Single substitutions in a minibinder against a Streptosporangiales DUF732 domain-containing protein

The binder covers a largely helical surface of the target, a DUF732 domain-containing protein from Streptosporangiales, where basic and polar side chains surround a few hydrophobic ones. All structures here are predicted, and every binding outcome is computed from them rather than measured.

Target: MLGATACGSEGGTSASSARPSKSSSAQAPKREAPIETGIPPSPGARARAAYLAALQAIDPEIVHGKPDKAIDRGRNQCTSVKSRPGDRAYLLKTTNIRFTAPGHSQGFGAAKAQRILKAVRAYICPTY

Starting binder: QSAEAEREAILQQMLQDYMQQVGGQPTERIIRDFINGFADGDERRLRRQWRRQRPRFRRRLRRRRQ

Modelled complex:
Amino acid sequence: MLGATACGSEGGTSASSARPSKSSSAQAPKREAPIETGIPPSPGARARAAYLAALQAIDPEIVHGKPDKAIDRGRNQCTSVKSRPGDRAYLLKTTNIRFTAPGHSQGFGAAKAQRILKAVRAYICPTY
Amino acid sequence: QSAEAEREAILQQMLQDYMQQVGGQPTERIIRDFINGFADGDERRLRRQWRRQRPRFRRRLRRRRQ
Repeated sequence: MLGATACGSEGGTSASSARPSKSSSAQAPKREAPIETGIPPSPGARARAAYLAALQAIDPEIVHGKPDKAIDRGRNQCTSVKSRPGDRAYLLKTTNIRFTAPGHSQGFGAAKAQRILKAVRAYICPTY
Repeated sequence: QSAEAEREAILQQMLQDYMQQVGGQPTERIIRDFINGFADGDERRLRRQWRRQRPRFRRRLRRRRQ
């Protein structure tokens, strides 16, 4: 019926790519895939945006115009979180090693590293 | 001198921890994703280190099957 279908869709003017891909939640992910590696998949759009916003709020130099690299650094930091989840001192040191920028070759210091690590745990690997 | 050595020791520990998480023989994609998360100087050094070990490791496995 025209009325039911038309009301359910967006009123898009152009539909050459007709439908967005199937809903991302339609297929439940299997537990086996996350267990095989310590590097989580890239975050979805909302988590990515929240992560980058959190890093900007800590210090804009953390991202320094390279958002994809900042994501990769966060995904990488998750491997250390998985290896030693309770070793706060180690996790702060590994955060400072991974998150560097021009003028911050030694990292951003313990206080900012703690906030970076918190953002990584919240948005990149919340299940670790 | 000692600060640089400590940093390098931690970086190598991060690599060792990751290799233990993955186990056996990680895929090239898994290693690339790991290396891409480091600072540019570290990334280049780790990529070089892994390339040396990967071909040598694979050749050794093939030869042992003879």

The 66-residue binder begins with its first helix against target Tyr90, Lys93 and Ile97, while its second helix and the following loop reach target Thr37, Asn76 and Lys69. Each step makes one binder substitution in the template, the best design so far, and is compared with that template.

Step 1. The Phe38Trp variant is predicted to bind less strongly. In the loop after the second helix, Phe38 packs against target Arg98. Tryptophan keeps the main-chain hydrogen bond to target Lys69 and adds one to Asn76, while binder Asp40 gains a salt bridge with target Arg73. The Arg98 packing disappears, however, and may be worth more than these additions. Phe38 stays.

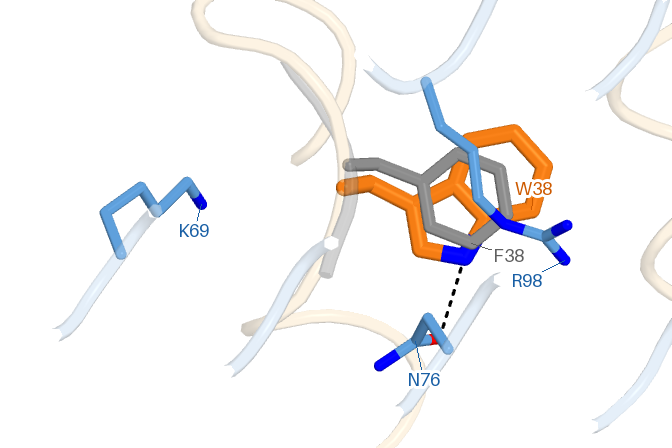
Phe38Trp near target Lys69, Asn76 and Arg98, with the old side chain gray, the new one orange and target residues blue. Here and below, any dashes link polar atoms that lie close in one sampled model; a bond that most other predictions lack is treated as absent in the text.

Step 2. For Val22Ala, the model expects binding to hold roughly level. Both side chains only graze target Glu36 and Thr37 from the first helix, so trimming valine apparently costs little. The template is unchanged.

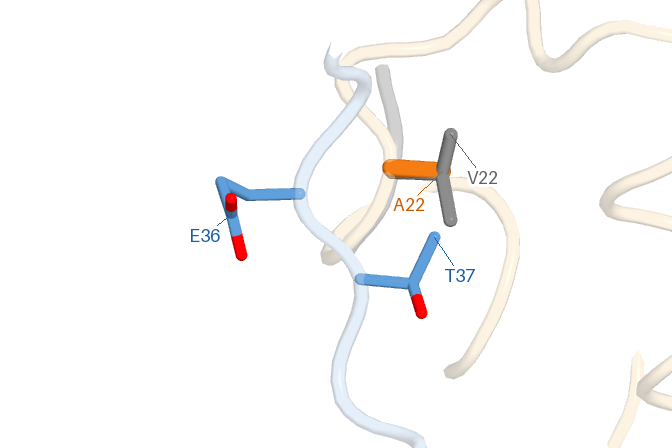
Val22Ala beside target Glu36 and Thr37.

Step 3. The predicted outcome for Asp33Glu, relative to the template, is a gain. Aspartate in the second helix bonds to target Asn76 through its main chain. Glutamate keeps that bond, rests against target Ile39 and forms a salt bridge with Arg75, plausibly because its extra methylene extends the acid's reach. This variant becomes the template.

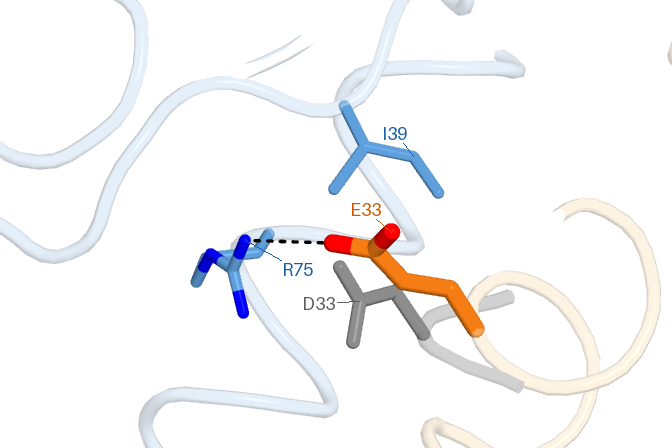
Asp33Glu with target Ile39 and Arg75.

Step 4. Val22Phe, placed in the template, shifts predicted binding unfavorably. Valine now lies against target Thr37, and phenylalanine contacts Glu36 as well. Since alanine was tolerated, this polar target loop may suit small side chains better than a bulky ring. Val22 is retained.

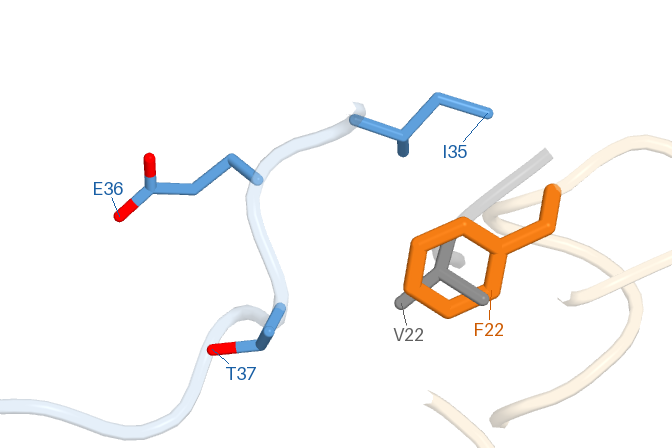
Val22Phe beside target Ile35, Glu36 and Thr37.

Step 5. For Phe34Leu, computed binding is lower. Phenylalanine in the second helix packs against target Thr79, whereas leucine only brushes Ile39 and Asn76. Binder Val22, Glu33 and Phe38 also lose their packing with target Thr37, Ile39 and Ile97, respectively, suggesting that the ring helps seat the wider interface. Leucine is not adopted.

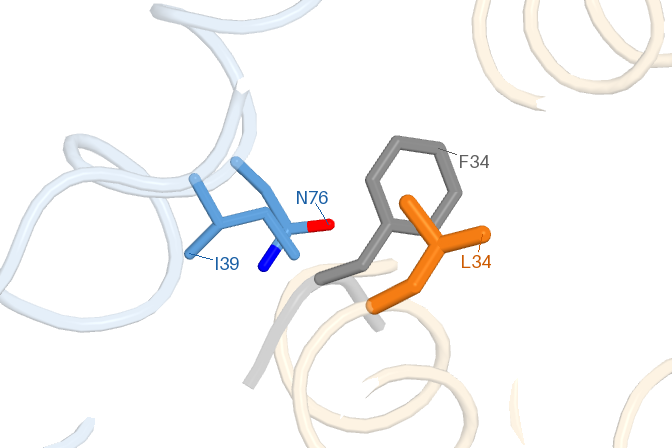
Phe34Leu near target Ile39 and Asn76, with the old binder laid onto the new pose.

Step 6. The Glu33Ile variant is expected to bind less strongly. Isoleucine preserves the contact with target Ile39 but loses the Arg75 salt bridge and the main-chain bond to Asn76. Hydrophobic contact alone seems a poor exchange for an acid near this basic surface. Glu33 remains.

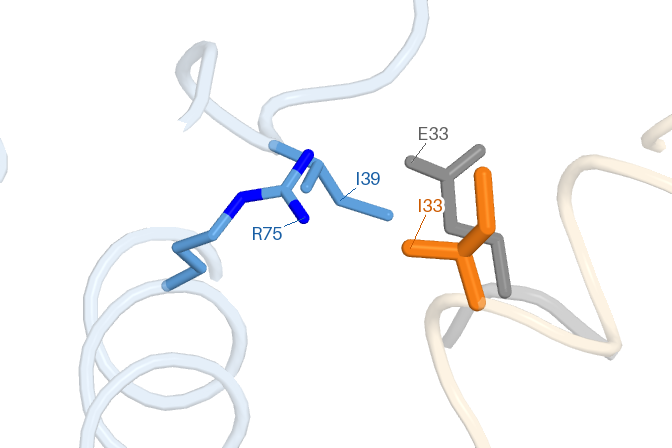
Glu33Ile with target Ile39 and Arg75.

Step 7. For Gln25Asn, the model expects binding to rise. Neither residue, in the loop between the first two helices, makes a persistent contact with the target, so the contacts offer no explanation. Asparagine often suits turns and might favor the loop's bound shape. Asn25 is carried forward.

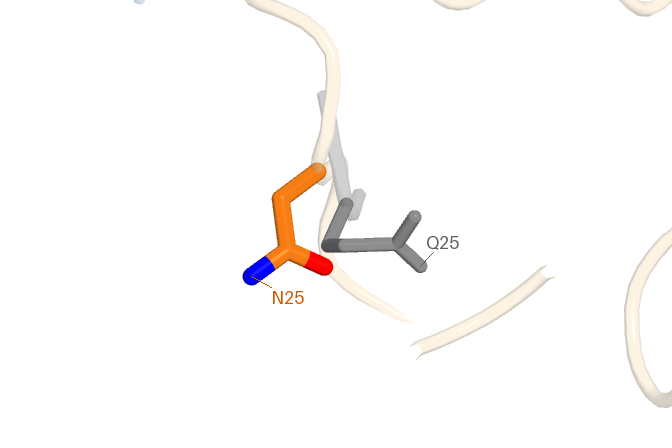
Gln25Asn, with no target residue close enough to be drawn.

Step 8. The computed outcome for Ala39Asn is a gain over the template. Alanine, in the loop after the second helix, scarcely reaches target Thr100. Asparagine hydrogen-bonds to target Arg73, Thr100 and the backbone of Ile97. An amide can both donate and accept hydrogen bonds, which probably suits this cluster of polar partners. Asn39 joins the template.

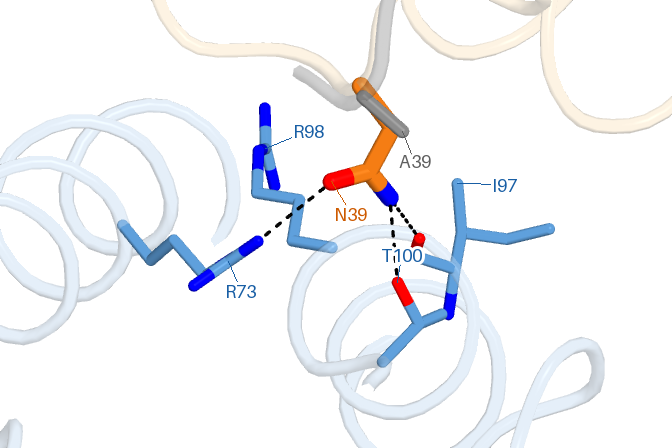
Ala39Asn among target Arg73, Ile97, Arg98 and Thr100.

Step 9. Tyr18Phe moves predicted binding in the unfavorable direction. Tyrosine in the first helix packs against target Thr37 and Thr79 and hydrogen-bonds to the Thr37 backbone. Phenylalanine keeps the packing and adds target Ile39, but lacks the hydroxyl for that bond. Binder Asn39 also loses its bond to target Ile97, although binder Glu33 regains links to Arg75 and Asn76 that had lapsed in the template. The hydroxyl appears useful, and Tyr18 stays.

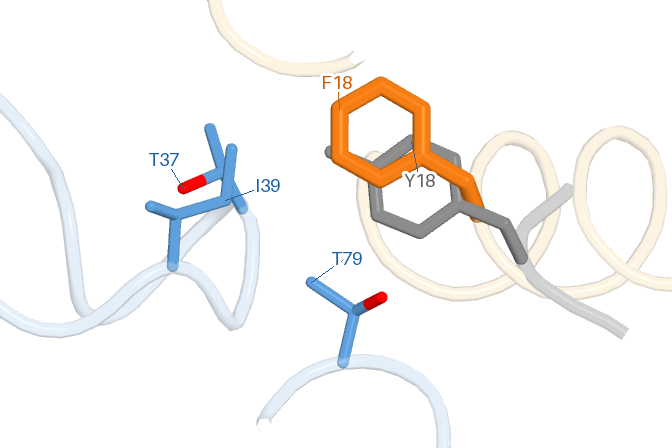
Tyr18Phe with target Thr37, Ile39 and Thr79.

Step 10. For Phe34Met, computed binding is much lower. Phe34 now bonds through its main chain to target Asn76, while methionine merely skims Asn76 and Ile39. Some contacts form elsewhere, but binder Arg7 loses its bond to target Ile97, Phe38 its packing there, and Tyr18 its bond to target Thr37. As with leucine, a nonaromatic side chain seems unable to keep the binder seated. Phe34 is kept.

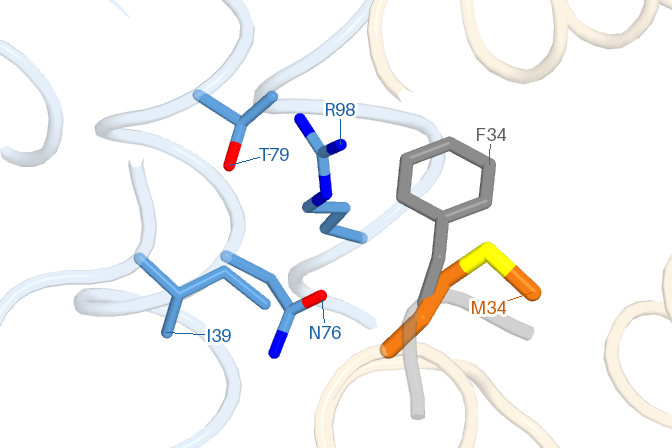
Phe34Met near target Ile39, Asn76, Thr79 and Arg98.

Step 11. The Glu33Ile variant of the present template is predicted to bind far less strongly. Glutamate here has only glancing contacts, so a lost salt bridge cannot be the whole explanation. Isoleucine packs against target Ile39, but hydrogen bonds vanish from binder Arg7, Phe34 and Asn39 to target Ile97, Asn76 and Arg73, respectively. A β-branched residue may disturb how the second helix sits. The template stands.

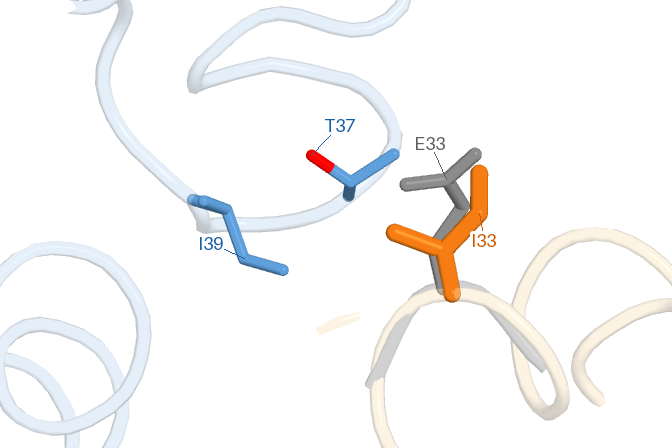
Glu33Ile beside target Thr37 and Ile39.

Step 12. For Met14Ala, the model expects binding to fall. Methionine reaches from the first helix to target Thr94, Ile97 and Arg98, whereas alanine offers only a main-chain bond to Tyr90. Binder Glu6 and Glu33 gain salt bridges with target Lys93 and Arg75, but these apparently cannot replace the nonpolar packing. Met14 remains.

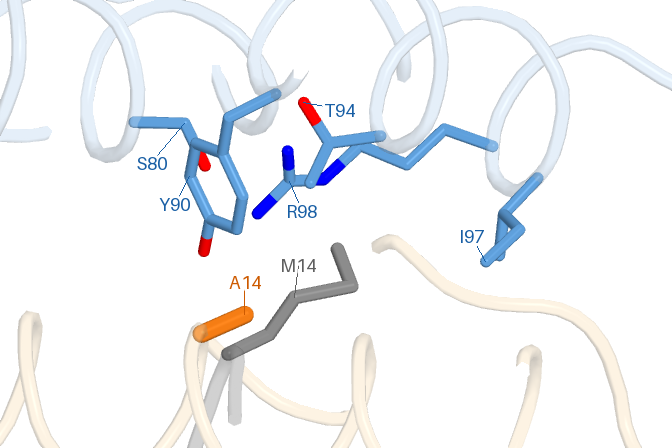
Met14Ala among target Ser80, Tyr90, Thr94, Ile97 and Arg98.

Step 13. The predicted outcome for Leu11Gln is a large loss. Leucine in the first helix hardly meets target Ile97; glutamine packs against it, while binder Phe34 loses its bond to target Asn76. These changes explain the size of the loss poorly, and leucine may instead support the binder's own fold. Glutamine is discarded.

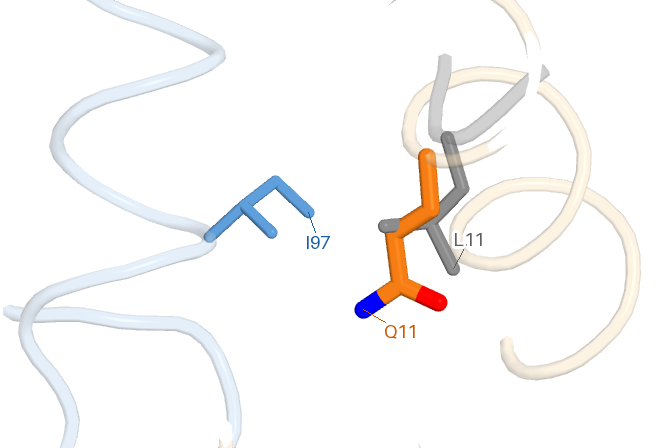
Leu11Gln beside target Ile97.

Step 14. Glu6Trp shifts modelled binding unfavorably. Near the start of the first helix, glutamate only grazes target Lys93, and tryptophan does no more than graze Lys93 and Gln106. The contacts say little, though an acid may complement the nearby lysine better than an exposed ring does. Glu6 is retained.

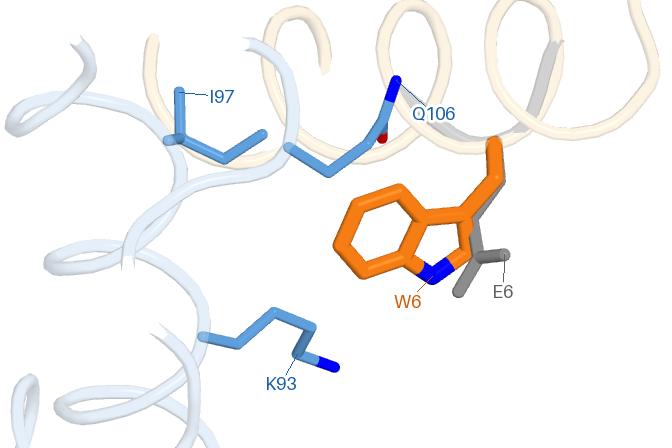
Glu6Trp near target Lys93, Ile97 and Gln106, with the old binder laid onto the new pose.

Step 15. For Arg7Ile, predicted binding is far lower. Arginine in the first helix lies along target Ile97 and hydrogen-bonds to its backbone, while isoleucine makes no lasting target contact. The position appears to need both length and a hydrogen-bond donor. Arg7 stays.

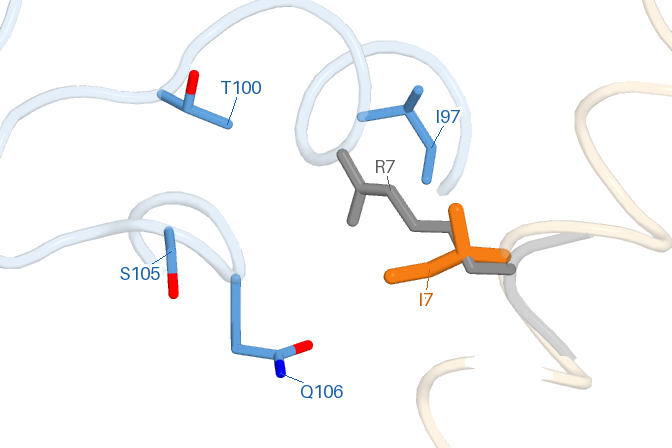
Arg7Ile near target Ile97, Thr100, Ser105 and Gln106.

Step 16. The Tyr18Lys variant is expected to bind much less strongly. Lysine keeps the bond to the target Thr37 backbone but loses the packing against Thr37 and Thr79. Despite some new contacts elsewhere, binder Gln21 releases target Lys82 and Ser83, and binder Arg7 loses its bond to target Ile97. Together with Tyr18Phe, this suggests that ring and hydroxyl both matter, the ring more so. Tyr18 is kept.

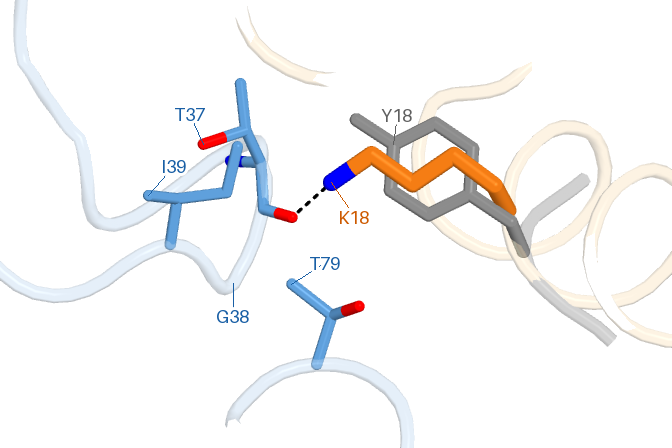
Tyr18Lys with target Thr37, Gly38, Ile39 and Thr79.

Step 17. For Met14Arg, the model expects binding to fall sharply. Methionine packs against target Thr94, Ile97 and Arg98, but the arginine variant cannot be placed reliably, so its contacts are unknown. A positive charge beside target Arg98 is plausibly unwelcome in a site that, judging also from alanine, favors nonpolar bulk. The substitution is not adopted.

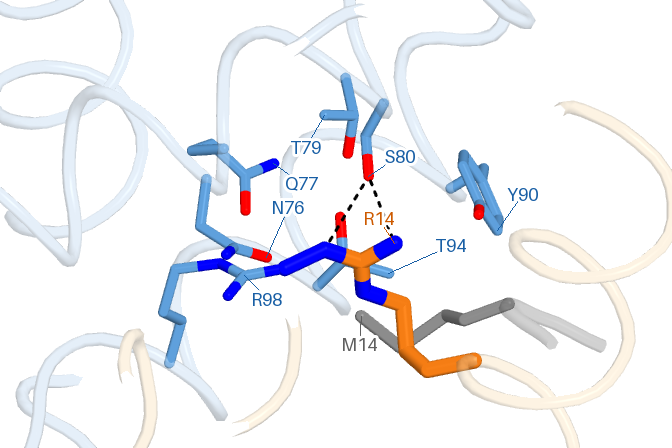
Met14Arg near target Tyr90, Thr94 and Arg98.

The best design overall is the template from step 8, Gln25Asn + Asp33Glu + Ala39Asn. It is predicted to bind far better than the starting binder, with a confidently modelled interface.

Final binder: QSAEAEREAILQQMLQDYMQQVGGNPTERIIREFINGFNDGDERRLRRQWRRQRPRFRRRLRRRRQ

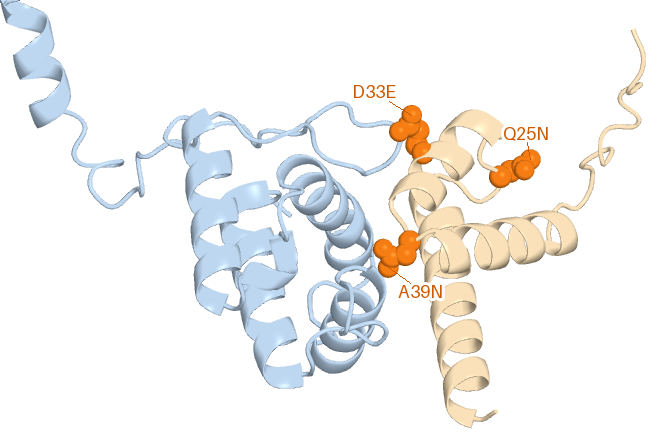
The final complex, with the target pale blue, the binder pale orange and side chains that differ from the start as orange spheres.

The predictions favor a binder that surrounds target Ile97 with a long hydrogen-bond donor at position 7, a sizeable nonpolar side chain at 14, phenylalanine at 38 and an amide at 39 that also reaches target Arg73 and Thr100. They further favor tyrosine at binder position 18, against target Thr37 and Thr79, and phenylalanine at 34, near target Asn76. Glutamate is preferred at binder positions 6 and 33, leucine at 11 and asparagine at 25, although none makes a firm target contact in the final model. Binder Ile10, Gln13, Asp17, Gln21 and Ile30 complete the interface, with Asp17 pairing with target Arg84, but these positions are untested.

The predictions argue against larger rings at binder positions 6, 22 and 38, isoleucine at 7 or 33, loss of the ring at 18 or 34, glutamine at 11, and a very small or positively charged side chain at 14.